Researcher: What surface does the binder cover on our target, the flagellar protein FliT from Caloramator? Here are the starting sequences.

Target: MDAFDILAQYKNISLEILKALSDDEFDNLDTLLDKRQALIDILNNKNKNQIKKIIEDLNLLELETKIQNLLNEKLQSLRNQLKNFNEKKSAAKAYTNKENLDSIFLNKKF

Starting minibinder, 63 residues: MNLEDLSPAELYYLAKEALESGDPDASRIVPRVMQEMRRRQRRPARRLAALASGAPGRRRARQ

Backbone model:
């Protein structure tokens, strides 16, 4: 395979990774990451100026930035979920100490 | 627990399952999963950036 074919497949797999992250569907993520890694390993220091040009022409660095940003958003979502988890834990302790929380529970989502 | 042995999917689902199941250990598990996922994401970005810089770069360049 020439360098363009390798990097074009790398791009297509990167788009699949973006969709998987967007859909919160991690079931195939490991396979996609492994395929992407294998493509980089095949490049094997072919013509470096050619590789650089193809990476630029296909916008692979921009696509990688989108993947990293989306992964960071997923990590922030986990942090927010942990914060909510801890707040529910504290509210549960307060509830056991106060009977006057019935109206709050009726209006509040867990 | 050795998170370095888990795949990216296993890491993410470990954190999600702990939170969704109400595991009392979620406060310990989730930050460790997040740290490991961040550590792993830096590697692929570096490799692609190195290939994109294919001209003489930092130390010496080349090939």
């Amino acid at each position: 395979m020439d360098a363009f074919d390798i990097l074009a497949q790398y791009k297509n797999i990167s788009l699949e990774i973006l969709k998987a992250l967007s859909d919160d569907e991690f079931d195939n993520l490991d396979t996609l990451l492994d395929k992407r890694q294998a493509l980089i390993d095949i490049l094997n220091n072919k013509n470096k100026n050619q590789i650089k040009k193809i990476i630029e022409d296909l916008n692979l660095l921009e696509l990688e930035t989108k993947i990293q940003n989306l992964l960071n958003e997923k990590l922030q979502s986990l942090r927010n979920q942990l914060k909510n988890f801890n707040e529910k834990k504290s509210a549960a302790k307060a509830y056991t100490n106060k009977e006057n929380l019935d109206s709050i529970f009726l209006n509040k989502k867990f | 627990m050795n998170l370095e042995d888990l795949s990216p999917a296993e890491l993410y689902y470990l954190a999600k399952e702990a939170l969704e199941s109400g595991d009392p250990d979620a406060s310990r598990i989730v930050p460790r999963v997040m740290q490991e996922m961040r550590r792993r994401q830096r590697r692929p970005a570096r490799r692609l950036a190195a290939l994109a810089s294919g001209a003489p770069g930092r130390r010496r360049a080349r090939q």

Modeller: It covers a long, mostly helical face. At one end, the target's F26, L75, L78, L82 and F85 form a hydrophobic surface that meets both binder helices. At the other, the binder's second helix reaches the target's Y10, I40, I55, L60 and L61. Polar target residues, including D30 and D41, border these patches. All structures and effects on binding here come from computation, with no experimental measurement behind them.

Researcher: The first step pairs M37→Q with Q63→L in the binder. What happens?

Modeller: Predicted binding is weaker, so the starting design remains the baseline, the best design so far. M37, in the second helix, rests against the target's L75, while Q63 at the tail has no stable contact. The variant cannot be placed confidently on the target. A polar amide may be a poor substitute for methionine beside a leucine, but the two swaps cannot be separated.

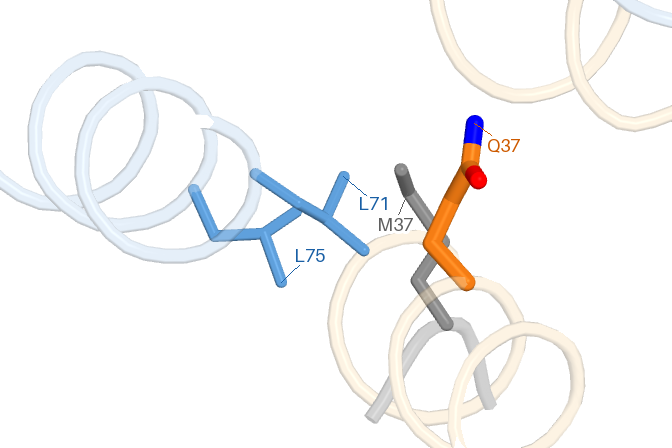
M37→Q near the target's L71 and L75, with the old side chain gray, the new one orange and target residues blue, as in all the close-ups. These views use one predicted model apiece and draw its polar contacts as dashes; only those that persist from model to model count as bonds in the text.

Researcher: What about P8→S, at the beginning of the first helix?

Modeller: This swap is predicted to improve binding and enters the baseline. Proline lies against the target's D30 and L33. Serine touches the target's L29 and hydrogen-bonds to D30 through both its side chain and its backbone. That probably explains the gain, since proline has neither a hydroxyl nor a backbone NH to offer a carboxylate. Elsewhere, the binder's V30 and M37 pick up packing on the target's L78 and F26, respectively.

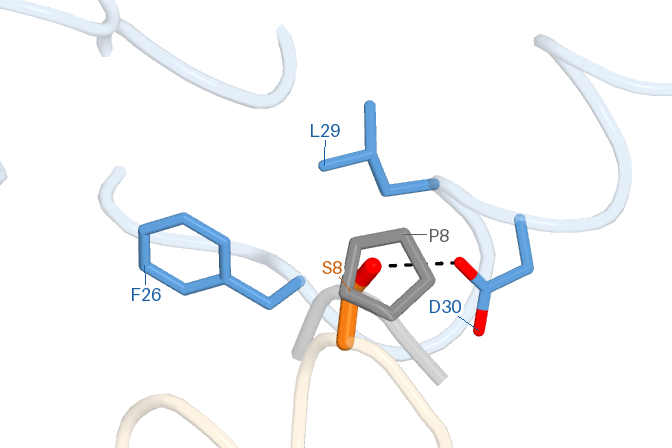
P8→S with the target's F26, L29 and D30, the old binder overlaid on the new pose.

Researcher: How does L19→E fare, further along that helix?

Modeller: Predicted binding is greatly reduced, and leucine stays. It nestles among the target's L78, Q81, L82 and F85, and with glutamate no reliable pose emerges. The likely cost is burying a charge on a largely nonpolar patch with no positive partner.

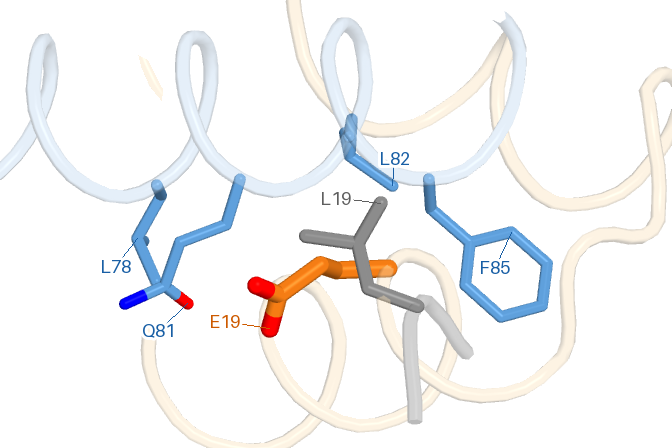
L19→E with the target's L78, Q81, L82 and F85.

Researcher: And R47→K in the second helix?

Modeller: Predicted binding is essentially unchanged, so the baseline keeps arginine. Both residues lean on the target's I40 and form a salt bridge with its D41. A long side chain with a positive tip appears to be sufficient, whichever of the two supplies it.

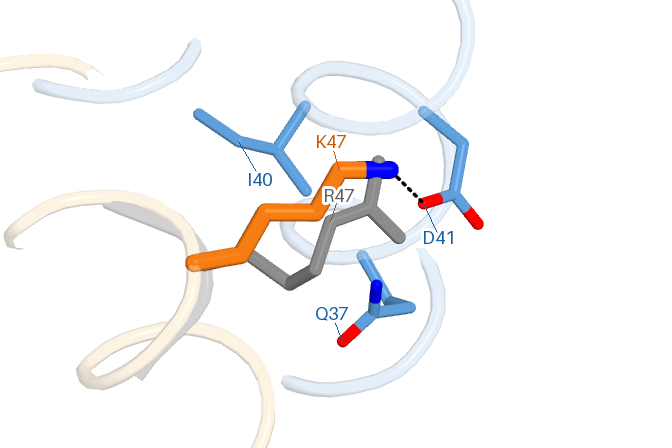
R47→K with the target's Q37, I40 and D41.

Researcher: What does L48→F do next door?

Modeller: It makes predicted binding stronger and is carried forward. Leucine sits among the target's Y10, I55, L60 and L61. Phenylalanine retains all of these and also reaches the target's E64, so the larger ring plausibly fills the hydrophobic pocket more completely. Polar contacts rearrange too: the binder's R47 gains a hydrogen bond to the target's Q37, while the binder's R40 loses its salt bridge with the target's D30.

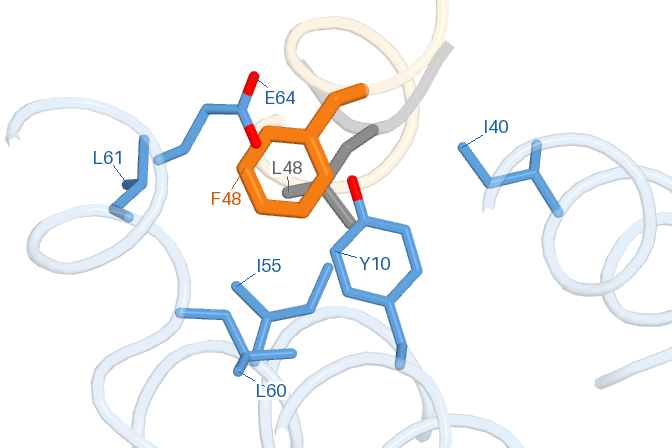
L48→F with the target's Y10, I40, I55, L60, L61 and E64.

Researcher: Suppose Y12→E is combined with F48→L.

Modeller: The pair is predicted to impair binding, and neither is kept. In the first helix, Y12 spans the target's F26 and L78, whereas glutamate touches only F26. Leucine at binder position 48 gives up the target's E64, and the binder shifts. Undoing the previous gain could account for the decline, so the effect of the glutamate itself is uncertain.

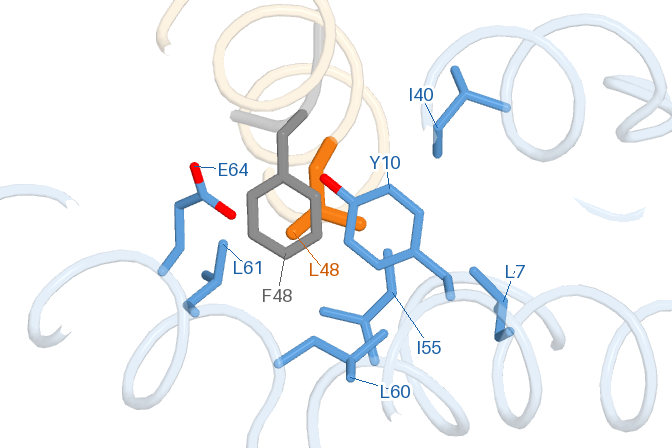
F48→L with the target's L7, Y10, I40, I55, L60, L61 and E64.

Researcher: G57→I lies in the loop after the second helix. What is the result?

Modeller: Predicted binding is improved, and the baseline takes the isoleucine. Glycine has no lasting contact, but the new side chain reaches the target's I40. The binder's L51 also gains contact with the target's L43. Extra nonpolar packing is a reasonable explanation, though the loop contact comes and goes in later models.

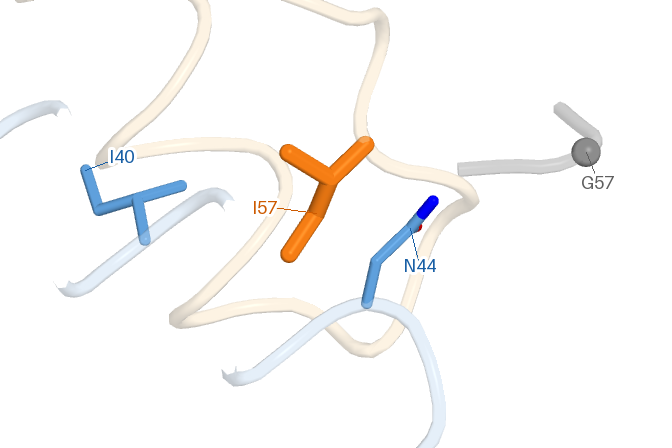
G57→I with the target's I40 and N44, the old binder overlaid on the new pose.

Researcher: How do L19→I, P44→V and L51→A work together?

Modeller: The combination is predicted to be advantageous, and all three are adopted. The binder settles differently, with I19 touching the target's L78, Q81 and L82, where leucine touches Q81, L82 and F85. In the second helix, P44 meets the target's Q37, while valine lies against its L33 and R36. The binder's L51 contacts the target's L43, I51 and I55, but alanine only grazes I40 and I51. Replacing a proline within a helix may help it sit better, yet no single swap can be credited.

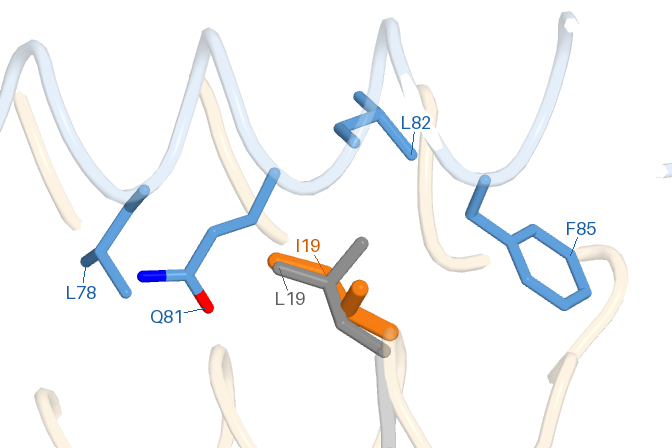
L19→I with the target's L78, Q81, L82 and F85.

Researcher: What about Y12→R by itself?

Modeller: It is predicted to be tolerated, without a clear gain, so tyrosine stays. Arginine preserves the contact with the target's F26, loses L78 and adds a salt bridge to the target's D24. The charge pair may roughly compensate for the lost packing.

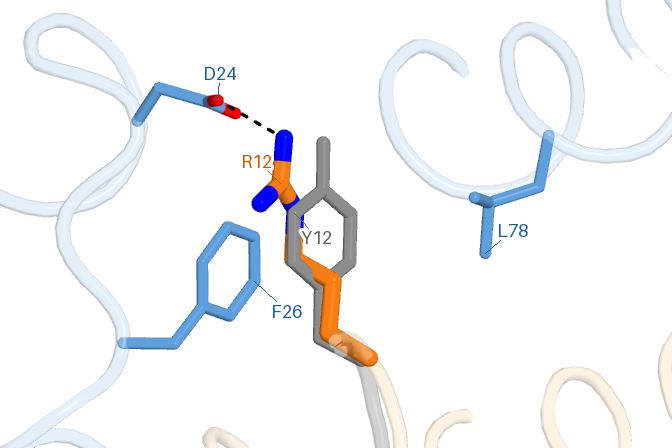
Y12→R with the target's D24, F26 and L78.

Researcher: Does R60→P in the binder's tail matter?

Modeller: Predicted binding is about the same, and the baseline stands. Neither residue holds a contact with the target, so removing the charge and stiffening the backbone seem to have little bearing on the interface.

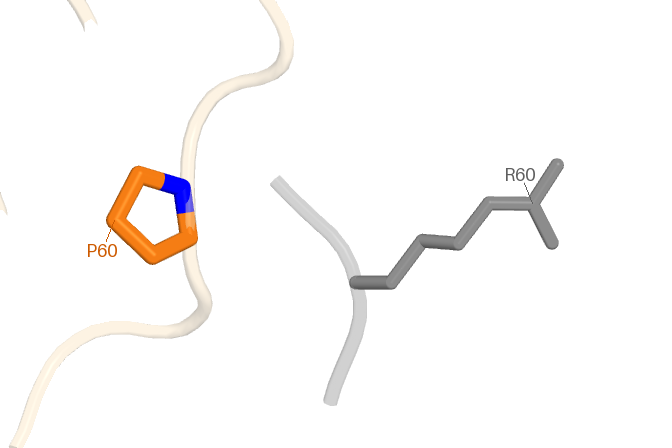
R60→P, the old binder overlaid on the new pose, with no target residue near enough to draw.

Researcher: And G54→Y, just beyond the second helix?

Modeller: Predicted binding is effectively unchanged, so glycine remains. It only brushes the target's K48, while tyrosine lies against the target's L61. The contacts do not explain why this added packing brings no benefit.

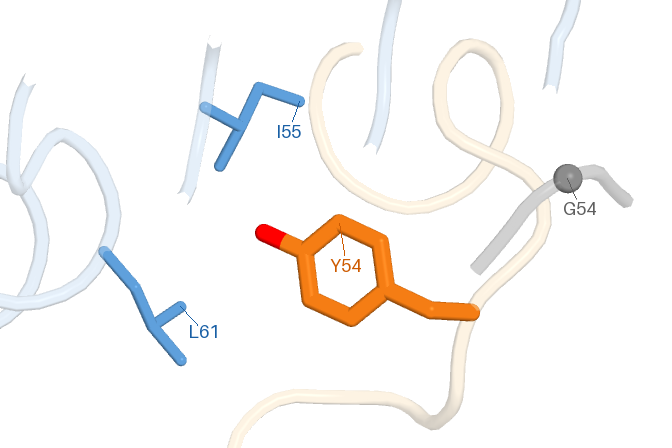
G54→Y with the target's I55 and L61, the old binder overlaid on the new pose.

Researcher: What follows from I19→M together with R47→Y?

Modeller: Predicted binding is much weaker, and both swaps are dropped. In the baseline, I19 contacts the target's L78, Q81 and L82, while R47 lies along its Q37 and I40 and pairs with D41. The variant has no dependable pose. Tyrosine cannot supply that salt bridge, and flexible methionine may fit differently from branched isoleucine. Either or both could be responsible.

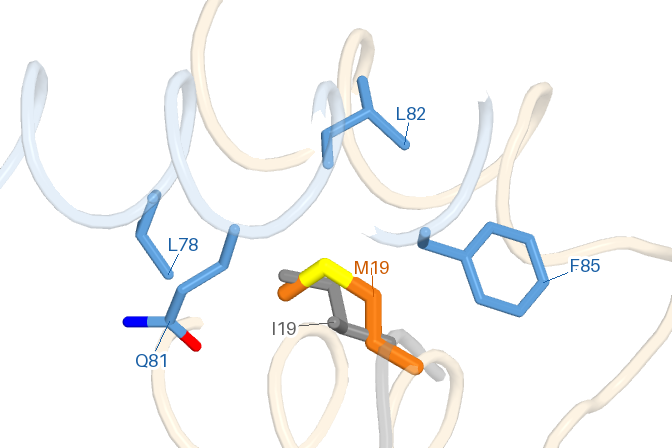
I19→M with the target's L78, Q81, L82 and F85.

Researcher: How about S7→T with S53→A?

Modeller: These are predicted to be tolerated, with no real change, and the baseline stays as it is. Just before the first helix, serine and threonine both make only glancing contact with the target's D30. Binder position 53, at the end of the second helix, stays clear of the target with either residue. Such mild changes at the margins probably give the target little to distinguish.

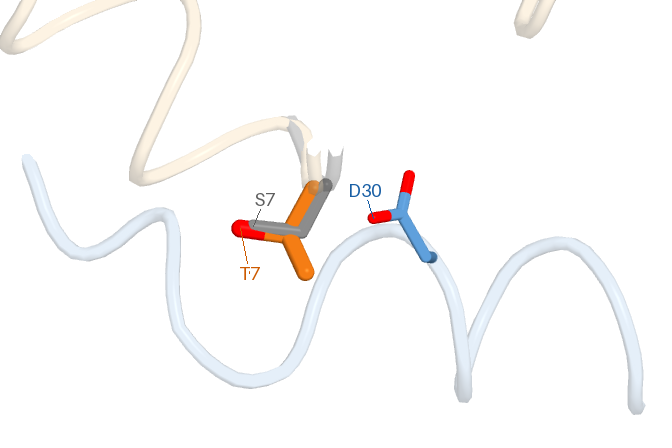
S7→T with the target's D30.

Researcher: And if S53→A comes with A52→D?

Modeller: Predicted binding is stronger, and both join the baseline. The binder's A52 only skims the target's K52, I55 and L61. Aspartate forms a salt bridge with that lysine and rests against I55, while A53 still makes no stable contact. The charge pair is the likelier source of the gain, since S53→A also appears in the preceding neutral step, although aspartate is never tried alone.

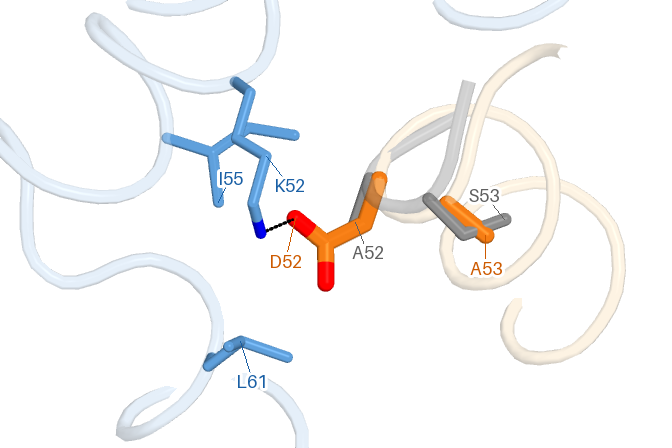
A52→D and S53→A with the target's K52, I55 and L61.

Researcher: What happens when Y12→R is paired with K16→E?

Modeller: The pair is predicted to be severely damaging and is discarded. Y12 covers the target's F26 and L78, and K16, a helical turn away, lies on L78 and hydrogen-bonds to the target's Q81. With both replaced, the binder's placement becomes uncertain. Y12→R alone is neutral on an earlier baseline, which points to K16→E or to the combination. Shorter, negatively charged glutamate may be unable to stand in for lysine, and the two swaps together could leave L78 poorly covered.

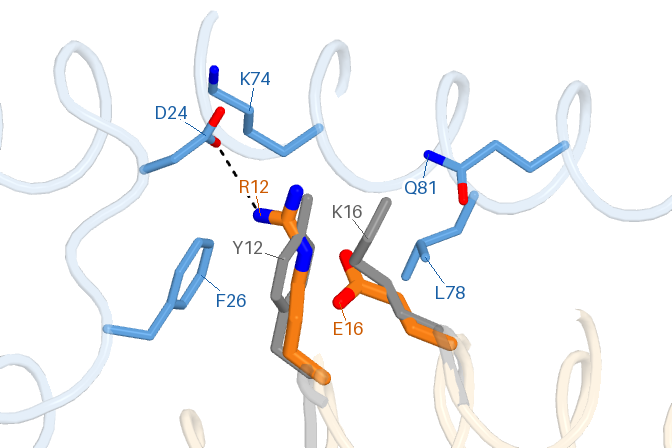
Y12→R and K16→E with the target's D24, F26, K74, L78 and Q81.

Researcher: Does S21→R, at the end of the first helix, have an effect?

Modeller: Predicted binding is practically unchanged, and serine stays. Neither side chain engages the target consistently, so the added charge appears to find no partner.

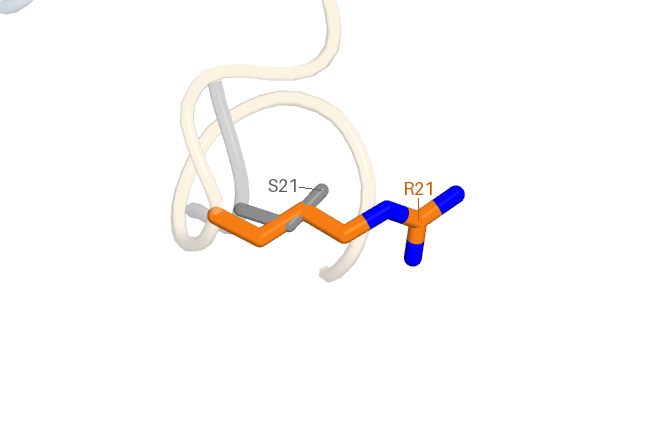
S21→R, with no target residue near enough to draw.

Researcher: How does R60→P behave on the current baseline?

Modeller: Again it leaves predicted binding about the same and is not adopted. The binder's Q41 picks up a contact with the target's I67, but the swapped position remains away from the interface with either residue.

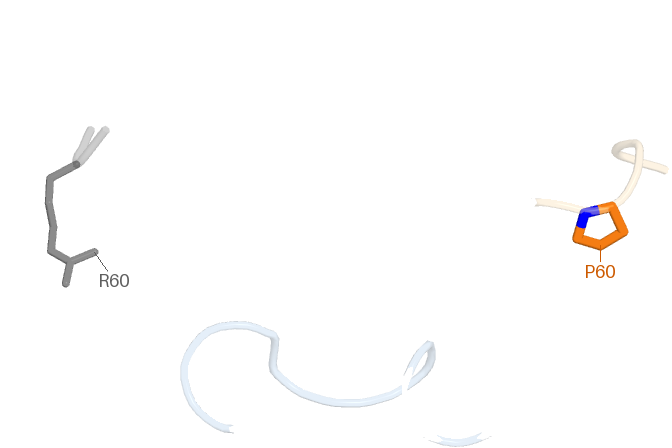
R60→P, the old binder overlaid on the new pose, without any target residue close enough to show.

Researcher: What about R43→F in the second helix?

Modeller: It is predicted to impair binding sharply, so arginine stays. R43 hydrogen-bonds to the target's Q37, whereas phenylalanine lies against the target's E64 and Q68 in a shifted pose. Other contacts disappear, including the binder's K16 with the target's Q81 and the binder's V44 with the target's L33. The ring seems to trade a useful polar contact for packing on polar neighbors, unsettling the wider interface.

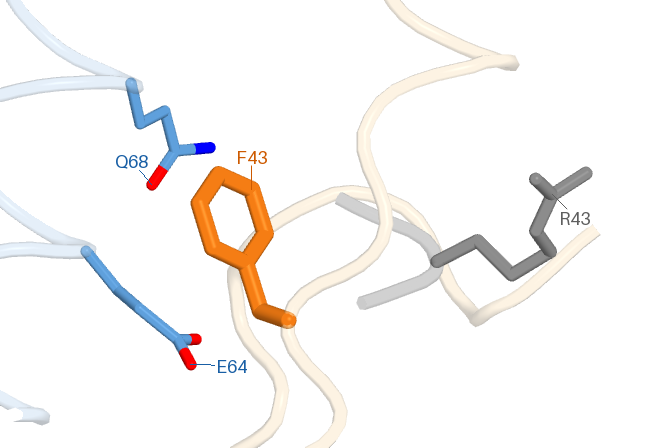
R43→F with the target's E64 and Q68.

Researcher: Which design comes out best overall?

Modeller: The one carrying P8→S, L19→I, P44→V, L48→F, L51→A, A52→D, S53→A and G57→I. Its predicted binding is far stronger than the starting design's, and its interface is modelled with confidence.

Final sequence: MNLEDLSSAELYYLAKEAIESGDPDASRIVPRVMQEMRRRQRRVARRFAAADAGAPIRRRARQ

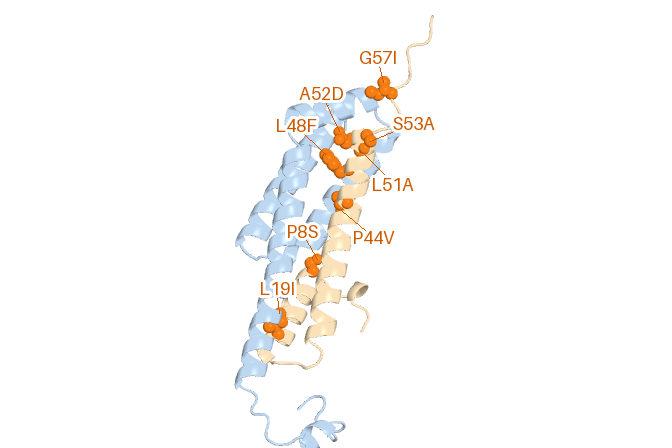
The whole final complex, with the target pale blue, the binder pale orange and side chains that differ from the start as orange spheres.

Researcher: So what does this target want from a binder?

Modeller: The predictions favor nonpolar packing at both ends of the face. At one end, the binder's Y12, I19, V30, M34 and M37 cover the target's F26, L75, L78, L82 and F85, with arginine also tolerated at position 12. At the other, an aromatic ring at binder position 48 does better than leucine in the pocket of the target's Y10, I55, L60 and L61. Nearby, isoleucine is preferred to glycine at binder position 57, though it holds no steady contact in the final model.

Around that packing, they favor matched polar partners: serine at binder position 8 for the target's D30, arginine at 43 for its Q37, and arginine or lysine at 47 for its D41. Aspartate at 52 for the target's K52 and lysine at 16 for its Q81 also look useful, though that evidence comes from paired swaps.

They argue against glutamate at binder position 19 and phenylalanine at 43 and, less certainly, against glutamine at 37, glutamate at 16 or losing the positive charge at 47. The swaps tried at binder positions 7, 21, 54 and 60 offer little predicted benefit.